Shaping a minibinder against a PadR family regulator

A tyrosine sits on a helix of this target, a PadR family transcriptional regulator from a Gemmatimonadota bacterium, with arginines and a lysine along the same stretch and more on a neighboring loop and strand. A helical minibinder of 63 residues faces this site, mainly with its second and third helices. All structures and binding effects here are computed, and none has been tested experimentally.

Target sequence: MVTSSPSSGRGESRMPKESLGEFEALVLLAALRLGHEAYGLLIAEEIKAIAGRATARASVYVTLRRLEKKGLITTRHEKPEDAPNGKPRRFVQVEPEAVVLVGESRRALQRMWSGIEDVLGDA

Starting binder: SRRERFEKILSQMSPEDLEELSEVASEYAAGQLSETDAEFFKGEFDEDDDFEAFVAYVREVLQ

Backbone model:
Amino acid sequence: MVTSSPSSGRGESRMPKESLGEFEALVLLAALRLGHEAYGLLIAEEIKAIAGRATARASVYVTLRRLEKKGLITTRHEKPEDAPNGKPRRFVQVEPEAVVLVGESRRALQRMWSGIEDVLGDA
Amino acid sequence: SRRERFEKILSQMSPEDLEELSEVASEYAAGQLSETDAEFFKGEFDEDDDFEAFVAYVREVLQ
């Protein structure tokens, strides 16, 4: 019998409380696709280009604020003097916890998708 | 019209997003929004008058 205690001296410092909303996941995925240069405008453009979803920049902006409050991203303001066109950017870094949540959401959907591809028009 | 554009923007947003937008609009009106955040927020608008009208509209309909 293989029963390992999950409490082998590891503290419980963090517990996921909530799943990602659909748009939150799109914003996170867009930021991950863009890498080190992710910022609001590019995120909105990536969602439109890849997911085909009409996206107001205001929606991306408020979603990034919410994700930051949840600790799922961090942001860094570009100083005005360093901005290429005098328009400072707010760069986005996706935190490891958010990567985990996105992966869990994808896997859950994949399991639910299995067996109904014909109904969904994937065949 | 300008009002129709504003209504369209809000119609694309979830209730949770609208609540956050109301907070951002209040922070802007109070002079508490950073220049970077304000520039990104303004990105949907061609003219500063449209942006200011949008902030006023948001505060009117979401407060």
């Amino acid at each position: 019998m293989v029963t390992s205690s999950p409490s082998s001296g590891r503290g419980e410092s963090r517990m996921p409380k909530e799943s990602l909303g659909e748009f939150e996941a799109l914003v996170l995925l867009a930021a991950l696709r863009l890498g080190h240069e992710a910022y609001g405008l590019l995120i909105a453009e990536e969602i439109k280009a890849i997911a085909g979803r009409a996206t107001a920049r205001a929606s991306v902006y408020v979603t990034l604020r919410r994700l930051e409050k949840k600790g799922l991203i961090t942001t860094r303001h570009e100083k005005p003097e360093d901005a290429p066109n005098g328009k400072p950017r707010r760069f986005v870094q996706v935190e490891p916890e958010a990567v985990v949540l996105v992966g869990e959401s994808r896997r859950a959907l994949q399991r639910m998708w299995s067996g109904i591809e014909d109904v969904l028009g994937d065949a | 019209s300008r009002r129709e554009r504003f209504e369209k923007i809000l119609s694309q947003m979830s209730p949770e997003d609208l609540e956050e937008l109301s907070e951002v609009a209040s922070e802007y009106a109070a002079g508490q929004l950073s220049e970077t955040d304000a520039e990104f927020f303004k990105g949907e608008f061609d003219e500063d008058d449209d942006f200011e009208a949008f902030v006023a509209y948001v505060r009117e309909v979401l407060q």

Each mutant carries one or two binder substitutions and is compared with the working design, the best so far.

1. D37N removes a charge from helix 3, where the aspartate hydrogen-bonds to target Y61 and forms a salt bridge with target R90. The mutant is predicted to perform like the working design, which stays unchanged. N37 only grazes Y61, while binder E44 gains contact with that ring, perhaps offsetting the loss.

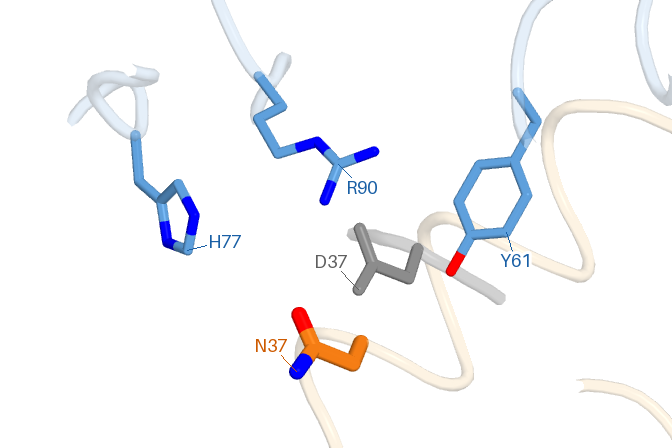
D37N beside target Y61, H77 and R90, with the old side chain gray, the new one orange and the target blue. The close-ups each come from a single predicted structure, whose polar contacts are dashed; the text goes by what most predictions agree on, which may be fewer bonds.

2. E44A shortens a helix 3 glutamate that lies against target A56 and R57 and hydrogen-bonds to the R57 backbone. For this binder, the substitution is predicted to help binding, and it is carried forward. A44 nestles against target R57, A58 and Y61, and the backbone of binder T36 gains a hydrogen bond to target R90. A small side chain probably lets the helix seat more snugly.

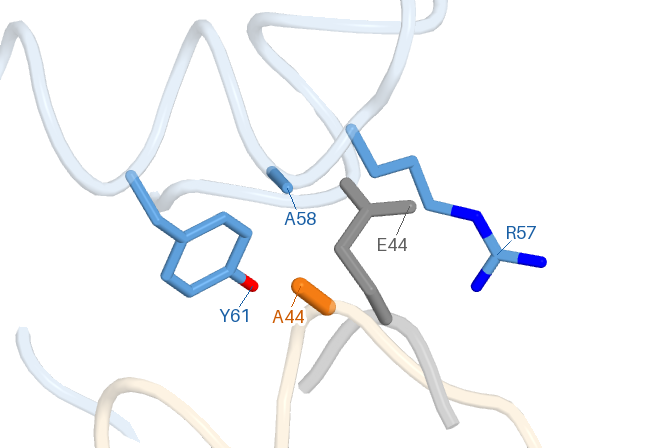
E44A near target R57, A58 and Y61, with the old binder laid onto the new pose.

3. F41W and A44K enlarge two helix 3 residues: F41 touches target Y61, V62 and R65, and A44 touches R57, A58 and Y61. It would seem that the pair leaves predicted affinity lower. W41 loses R65, K44 keeps only Y61, and the backbone hydrogen bonds from binder T36 and G43 disappear. Either added bulk or a lysine near R57 could be responsible.

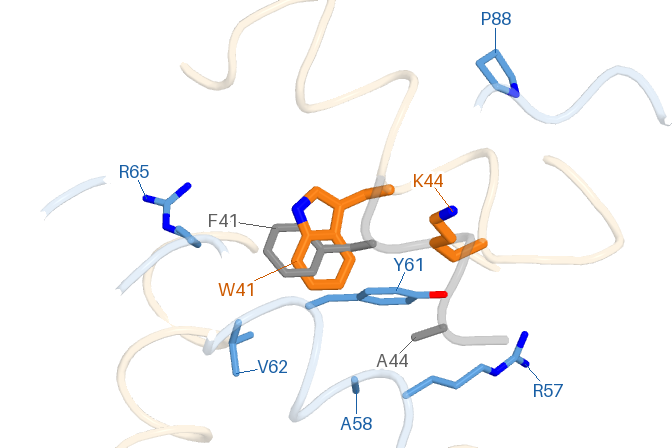
F41W and A44K with target R57, A58, Y61, V62 and R65.

4. G43M adds a side chain to a helix 3 glycine whose backbone hydrogen-bonds to target Y61. In the model, the mutant falls far short of the working design. M43 reaches target K87, but the Y61 bond goes, as does the bond between binder T36 and target R90. Glycine may allow a close approach that methionine obstructs.

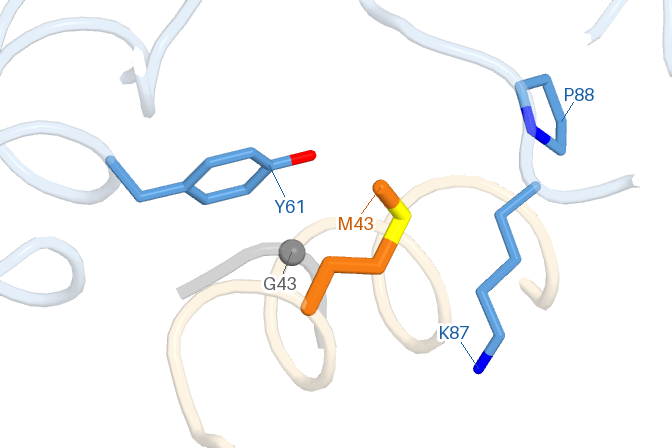
G43M with target Y61, K87 and P88.

5. M13A and E39A trim a loop methionine resting on target A58 and S59 and a helix 3 glutamate that brushes target P88. Together they are predicted to hinder binding severely. Neither alanine holds a steady contact, and binder G43 loses its bond to Y61. The methionine's lost packing is a plausible cause, though the pair cannot establish that.

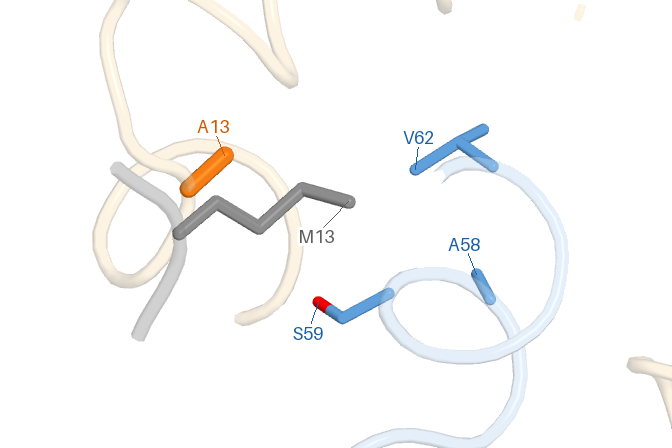
M13A with target A58, S59 and V62.

6. E20H and E27W replace two acids on helix 2. E20 touches target V62 and forms salt bridges with R65 and K69, while E27 also pairs with R65. Predicted affinity comes out far lower. The model cannot place this binder reliably, so there are no new contacts to read, but stripping acids from opposite a basic patch is a likely problem.

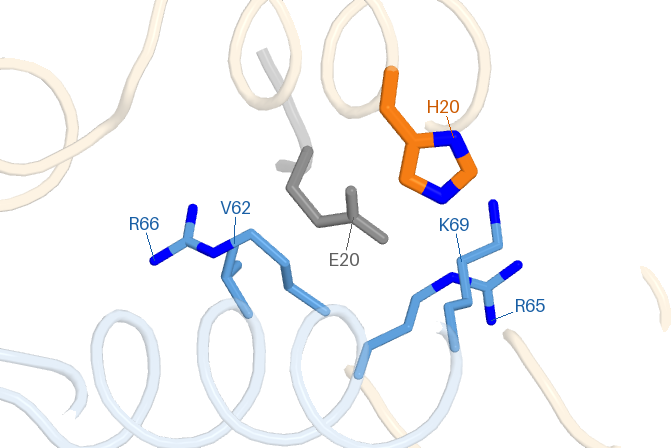
E20H with target V62, R65, R66 and K69.

7. E16A and E20L also change helix 2, where E16 leans on target R66 and E20 pairs with R65 and K69. The modeled mutant underperforms the working design by a wide margin. A16 has no lasting contact, and L20 retains only target V62. Leucine supplies a nonpolar surface but no charge, so the missing salt bridges may matter, as may the lost R66 contact.

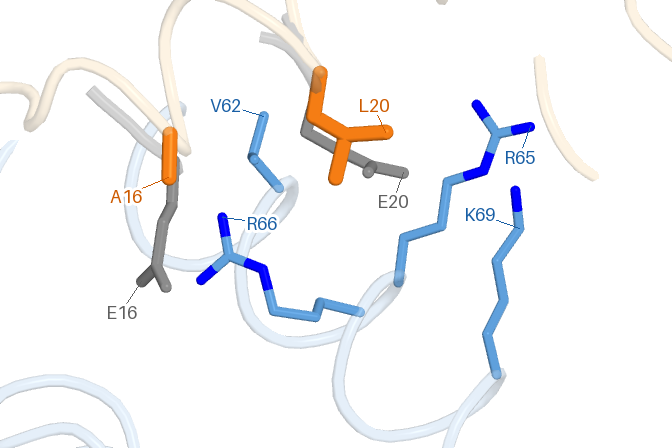
E20L and E16A with target V62, R65, R66 and K69.

8. D37W and G43A alter the aspartate paired with target R90 and the glycine bonded to target Y61. The combination is expected to hinder binding. W37 lies against target L64, R65 and E68 and hydrogen-bonds to E68, while A43 only skims R57 and Y61. The new tryptophan contacts apparently fail to repay the polar bonds lost at the two positions.

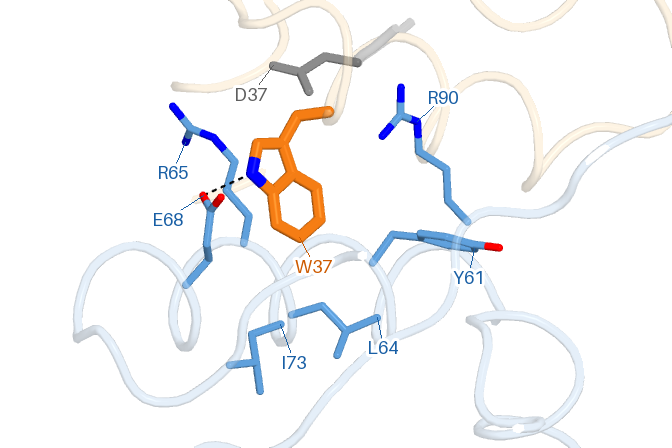
D37W with target Y61, L64, R65, E68 and R90.

9. E27W, now alone, replaces the helix 2 glutamate that forms a salt bridge with target R65. It appears to leave predicted affinity much lower. W27 finds no stable partner, suggesting that this position needs charge more than surface area. This substitution could account for much of the loss in mutant 6.

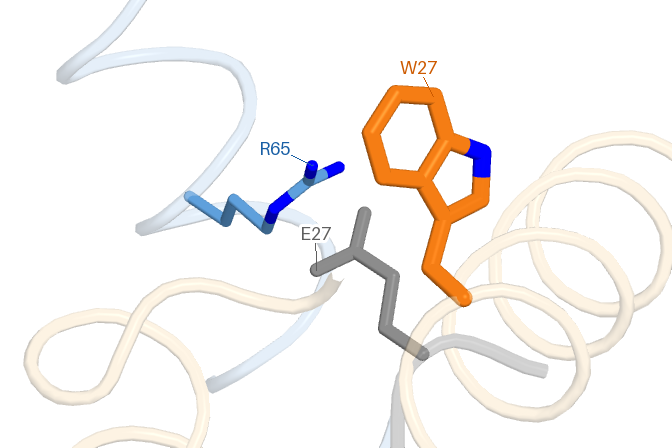
E27W with target R65.

10. E16R and E39K reverse two charges, one against target R66 and one at the fringe of target P88. The mutant is computed to underperform the working design. R16 still touches R66 but puts positive charge near it and target K70, and K39 makes no steady contact. Binder E20 switches its salt bridges from R65 and K69 to R66. Repulsion may be unsettling this patch.

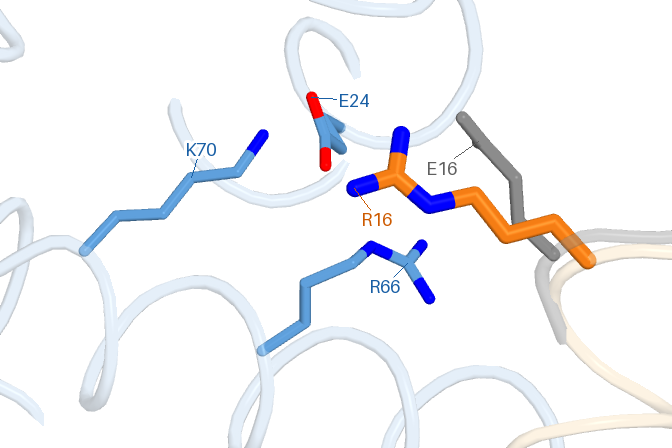
E16R with target E24, R66 and K70.

11. T36F and F40D change helix 3. T36 touches target H77 and bonds through its backbone to R90, while F40 lies against target Y61, L64 and R90. For this binder, the pair is predicted to help binding, and both are kept. F36 spreads across target H77, P88, R89 and R90, D40 forms a salt bridge with R90, and binder A44 gains a backbone hydrogen bond to target A58. A ring on the loop and an acid by the arginine both make chemical sense, but their shares are unresolved here.

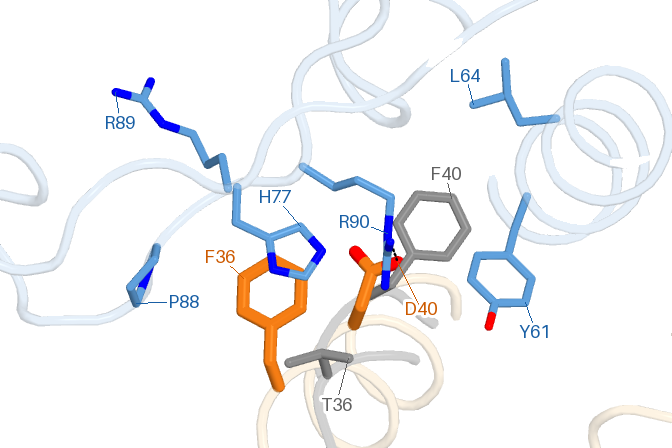
T36F and F40D with target Y61, H77, P88, R89 and R90.

12. F36T and D40L replace the ring covering target H77 and P88 through R90, along with the acid paired with R90. Modeled affinity ends up far lower. T36 reaches only H77, and L40 touches H77, R89 and R90 without a salt bridge. Leucine's contacts seem a poor exchange for the ring and the charge together.

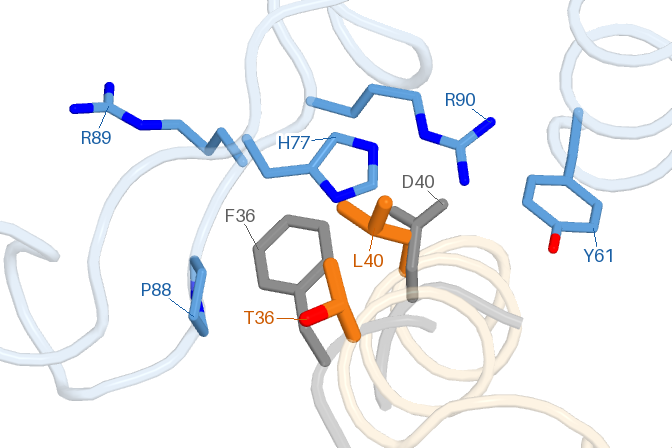
D40L and F36T with target Y61, H77, P88, R89 and R90.

13. F36E and A44E put acids in place of that same ring and of the alanine that touches target Y61 and bonds to the A58 backbone. The mutant is predicted to trail the working design. E36 hydrogen-bonds to target H77 but gives up the loop, while E44 touches R57 and Y61 and loses the A58 bond. Even on a basic surface, extra negative charge may not compensate for a poorer fit.

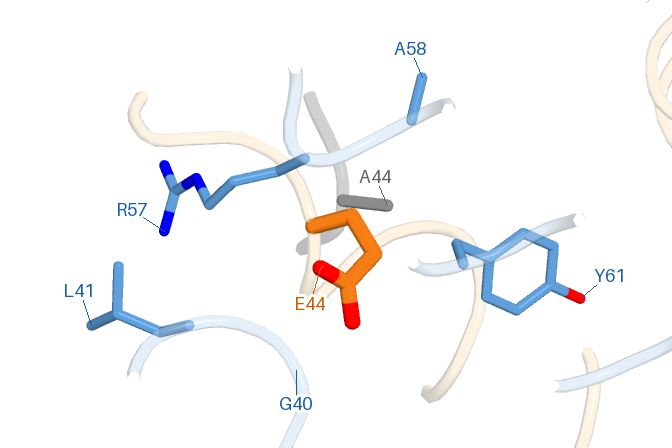
A44E with target R57, A58 and Y61.

14. F41I and A44V bring branched side chains to two helix 3 positions that touch target Y61. Together they are expected to hinder binding greatly. I41 still meets Y61, but V44 shifts to target R57 and loses the A58 backbone bond. Branching next to the backbone suits helices poorly and may disturb the fit, though the contacts alone hardly explain so large a drop.

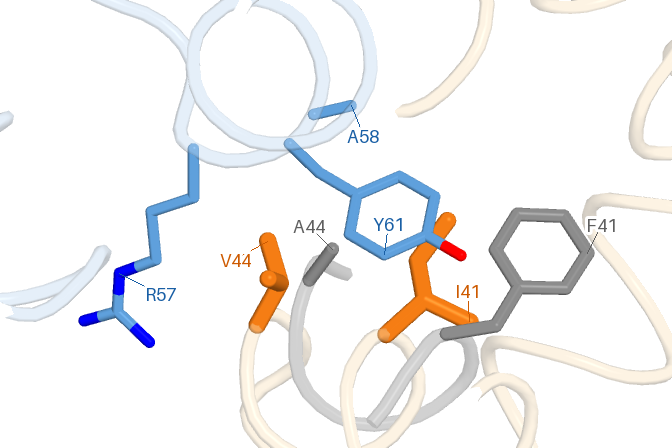
A44V and F41I with target R57, A58 and Y61.

15. F36S changes only the phenylalanine lying across target H77, P88, R89 and R90. It would seem to leave predicted affinity lower. S36 keeps just H77. With position 36 isolated, the ring's broad coverage looks valuable in its own right, as proline and the long stems of arginines offer good surfaces for an aromatic group.

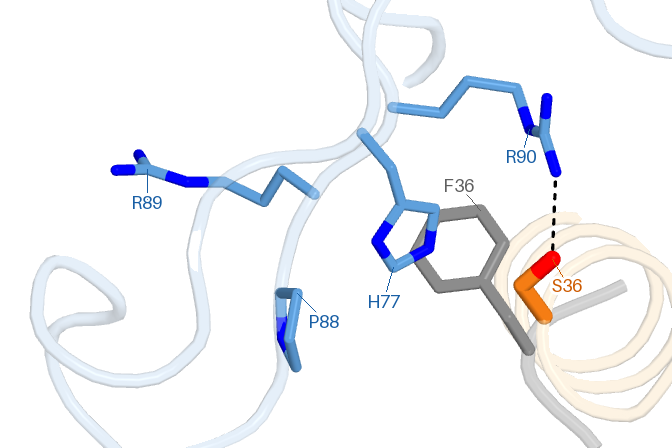
F36S with target H77, P88, R89 and R90.

16. D37Q swaps the aspartate paired with target R90 for a longer, neutral amide. In the model, the mutant underperforms the working design. Q37 makes only glancing contact with target Y61, and binder F36 loses touch with R90. D37N was tolerated earlier, so either length matters or the salt bridge counts for more now that F36 and D40 share that arginine.

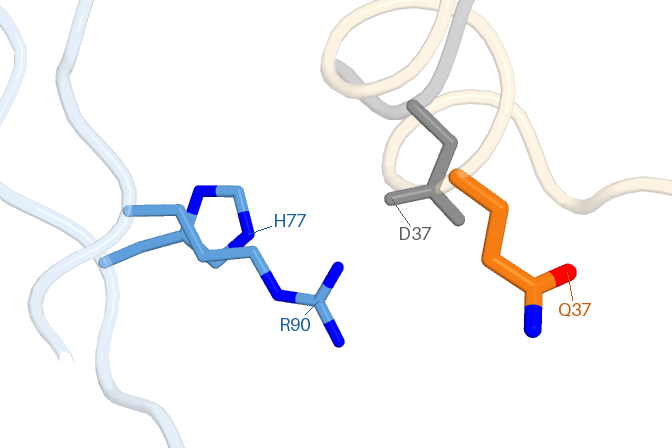
D37Q with target H77 and R90.

17. D17E lengthens a helix 2 acid that touches target V62, hydrogen-bonds to T63 and pairs with R66. The substitution is predicted to help binding and joins the working design. E17 trades T63 and R66 for a hydrogen bond to target S59, lying along S59 and V62, while binder E20 picks up contact with R66. Longer reach may give a better fit, although the contacts show losses too, including the bond from binder A44 to target A58.

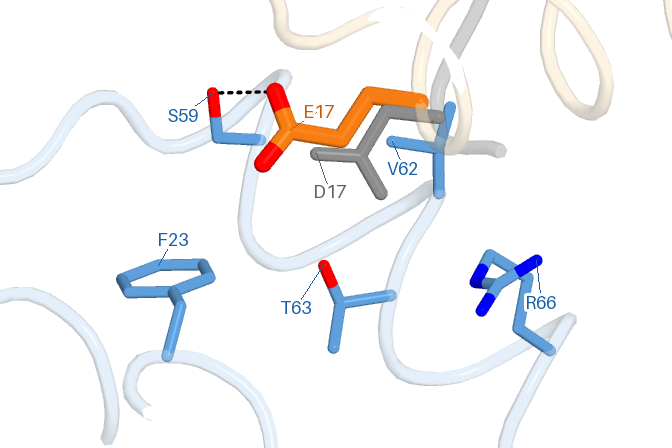
D17E with target F23, S59, V62, T63 and R66.

18. F36N puts a small amide in place of the ring on target H77, P88, R89 and R90. It appears to leave computed affinity lower. N36 touches only H77, and a new hydrogen bond from binder D40 to H77 does not make up the difference. As with serine, lost coverage of the loop is the likely reason.

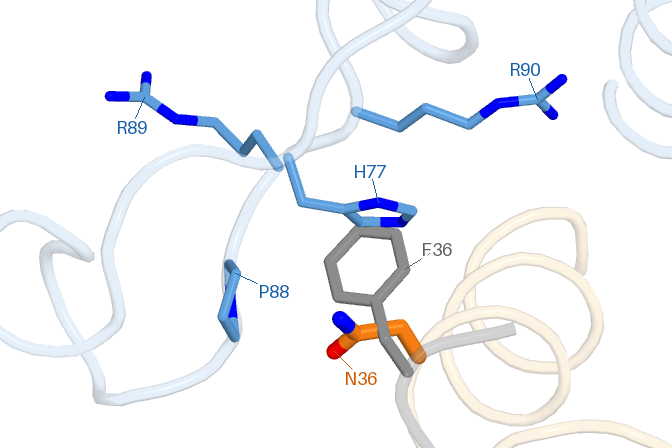
F36N with target H77, P88, R89 and R90.

The best design overall is mutant 17, carrying D17E, T36F, F40D and E44A. It is predicted to bind far better than the starting design, with a confidently modeled interface.

Final binder: SRRERFEKILSQMSPEELEELSEVASEYAAGQLSEFDAEDFKGAFDEDDDFEAFVAYVREVLQ

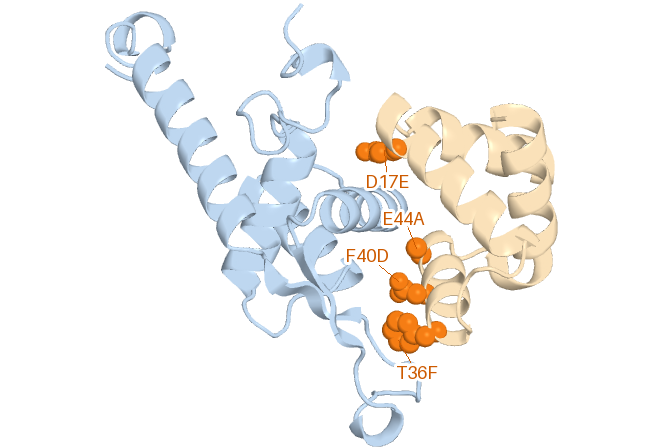
The final complex, with the target pale blue, the binder pale orange and the side chains that differ from the start as orange spheres.

On helix 2, the predictions favor acids facing the target's basic helix: E27 for R65, E20 for R65 and K69, and E23 for K69, with E16 beside R66. E27 has the clearest individual evidence, while E23 was never varied. At position 17, glutamate reaching target S59 is preferred to aspartate.

On helix 3, they favor phenylalanine at 36 to cover target H77 and P88 through R90, with D37 and D40 pairing with R90, although D40 was never tested alone. Around target Y61, binder V24, F41 and F45 provide nonpolar contact, while G43 and A44 do best small. Loop residue M13, against target V62, also looks worth keeping.

The models argue against bulk at 43 or 44, small polar residues at 36, and neutral or positive replacements for the helix 2 acids. This target appears to want negative charge where it can reach a basic partner, an aromatic ring on its loop, and room for the binder's helix to come close beside Y61.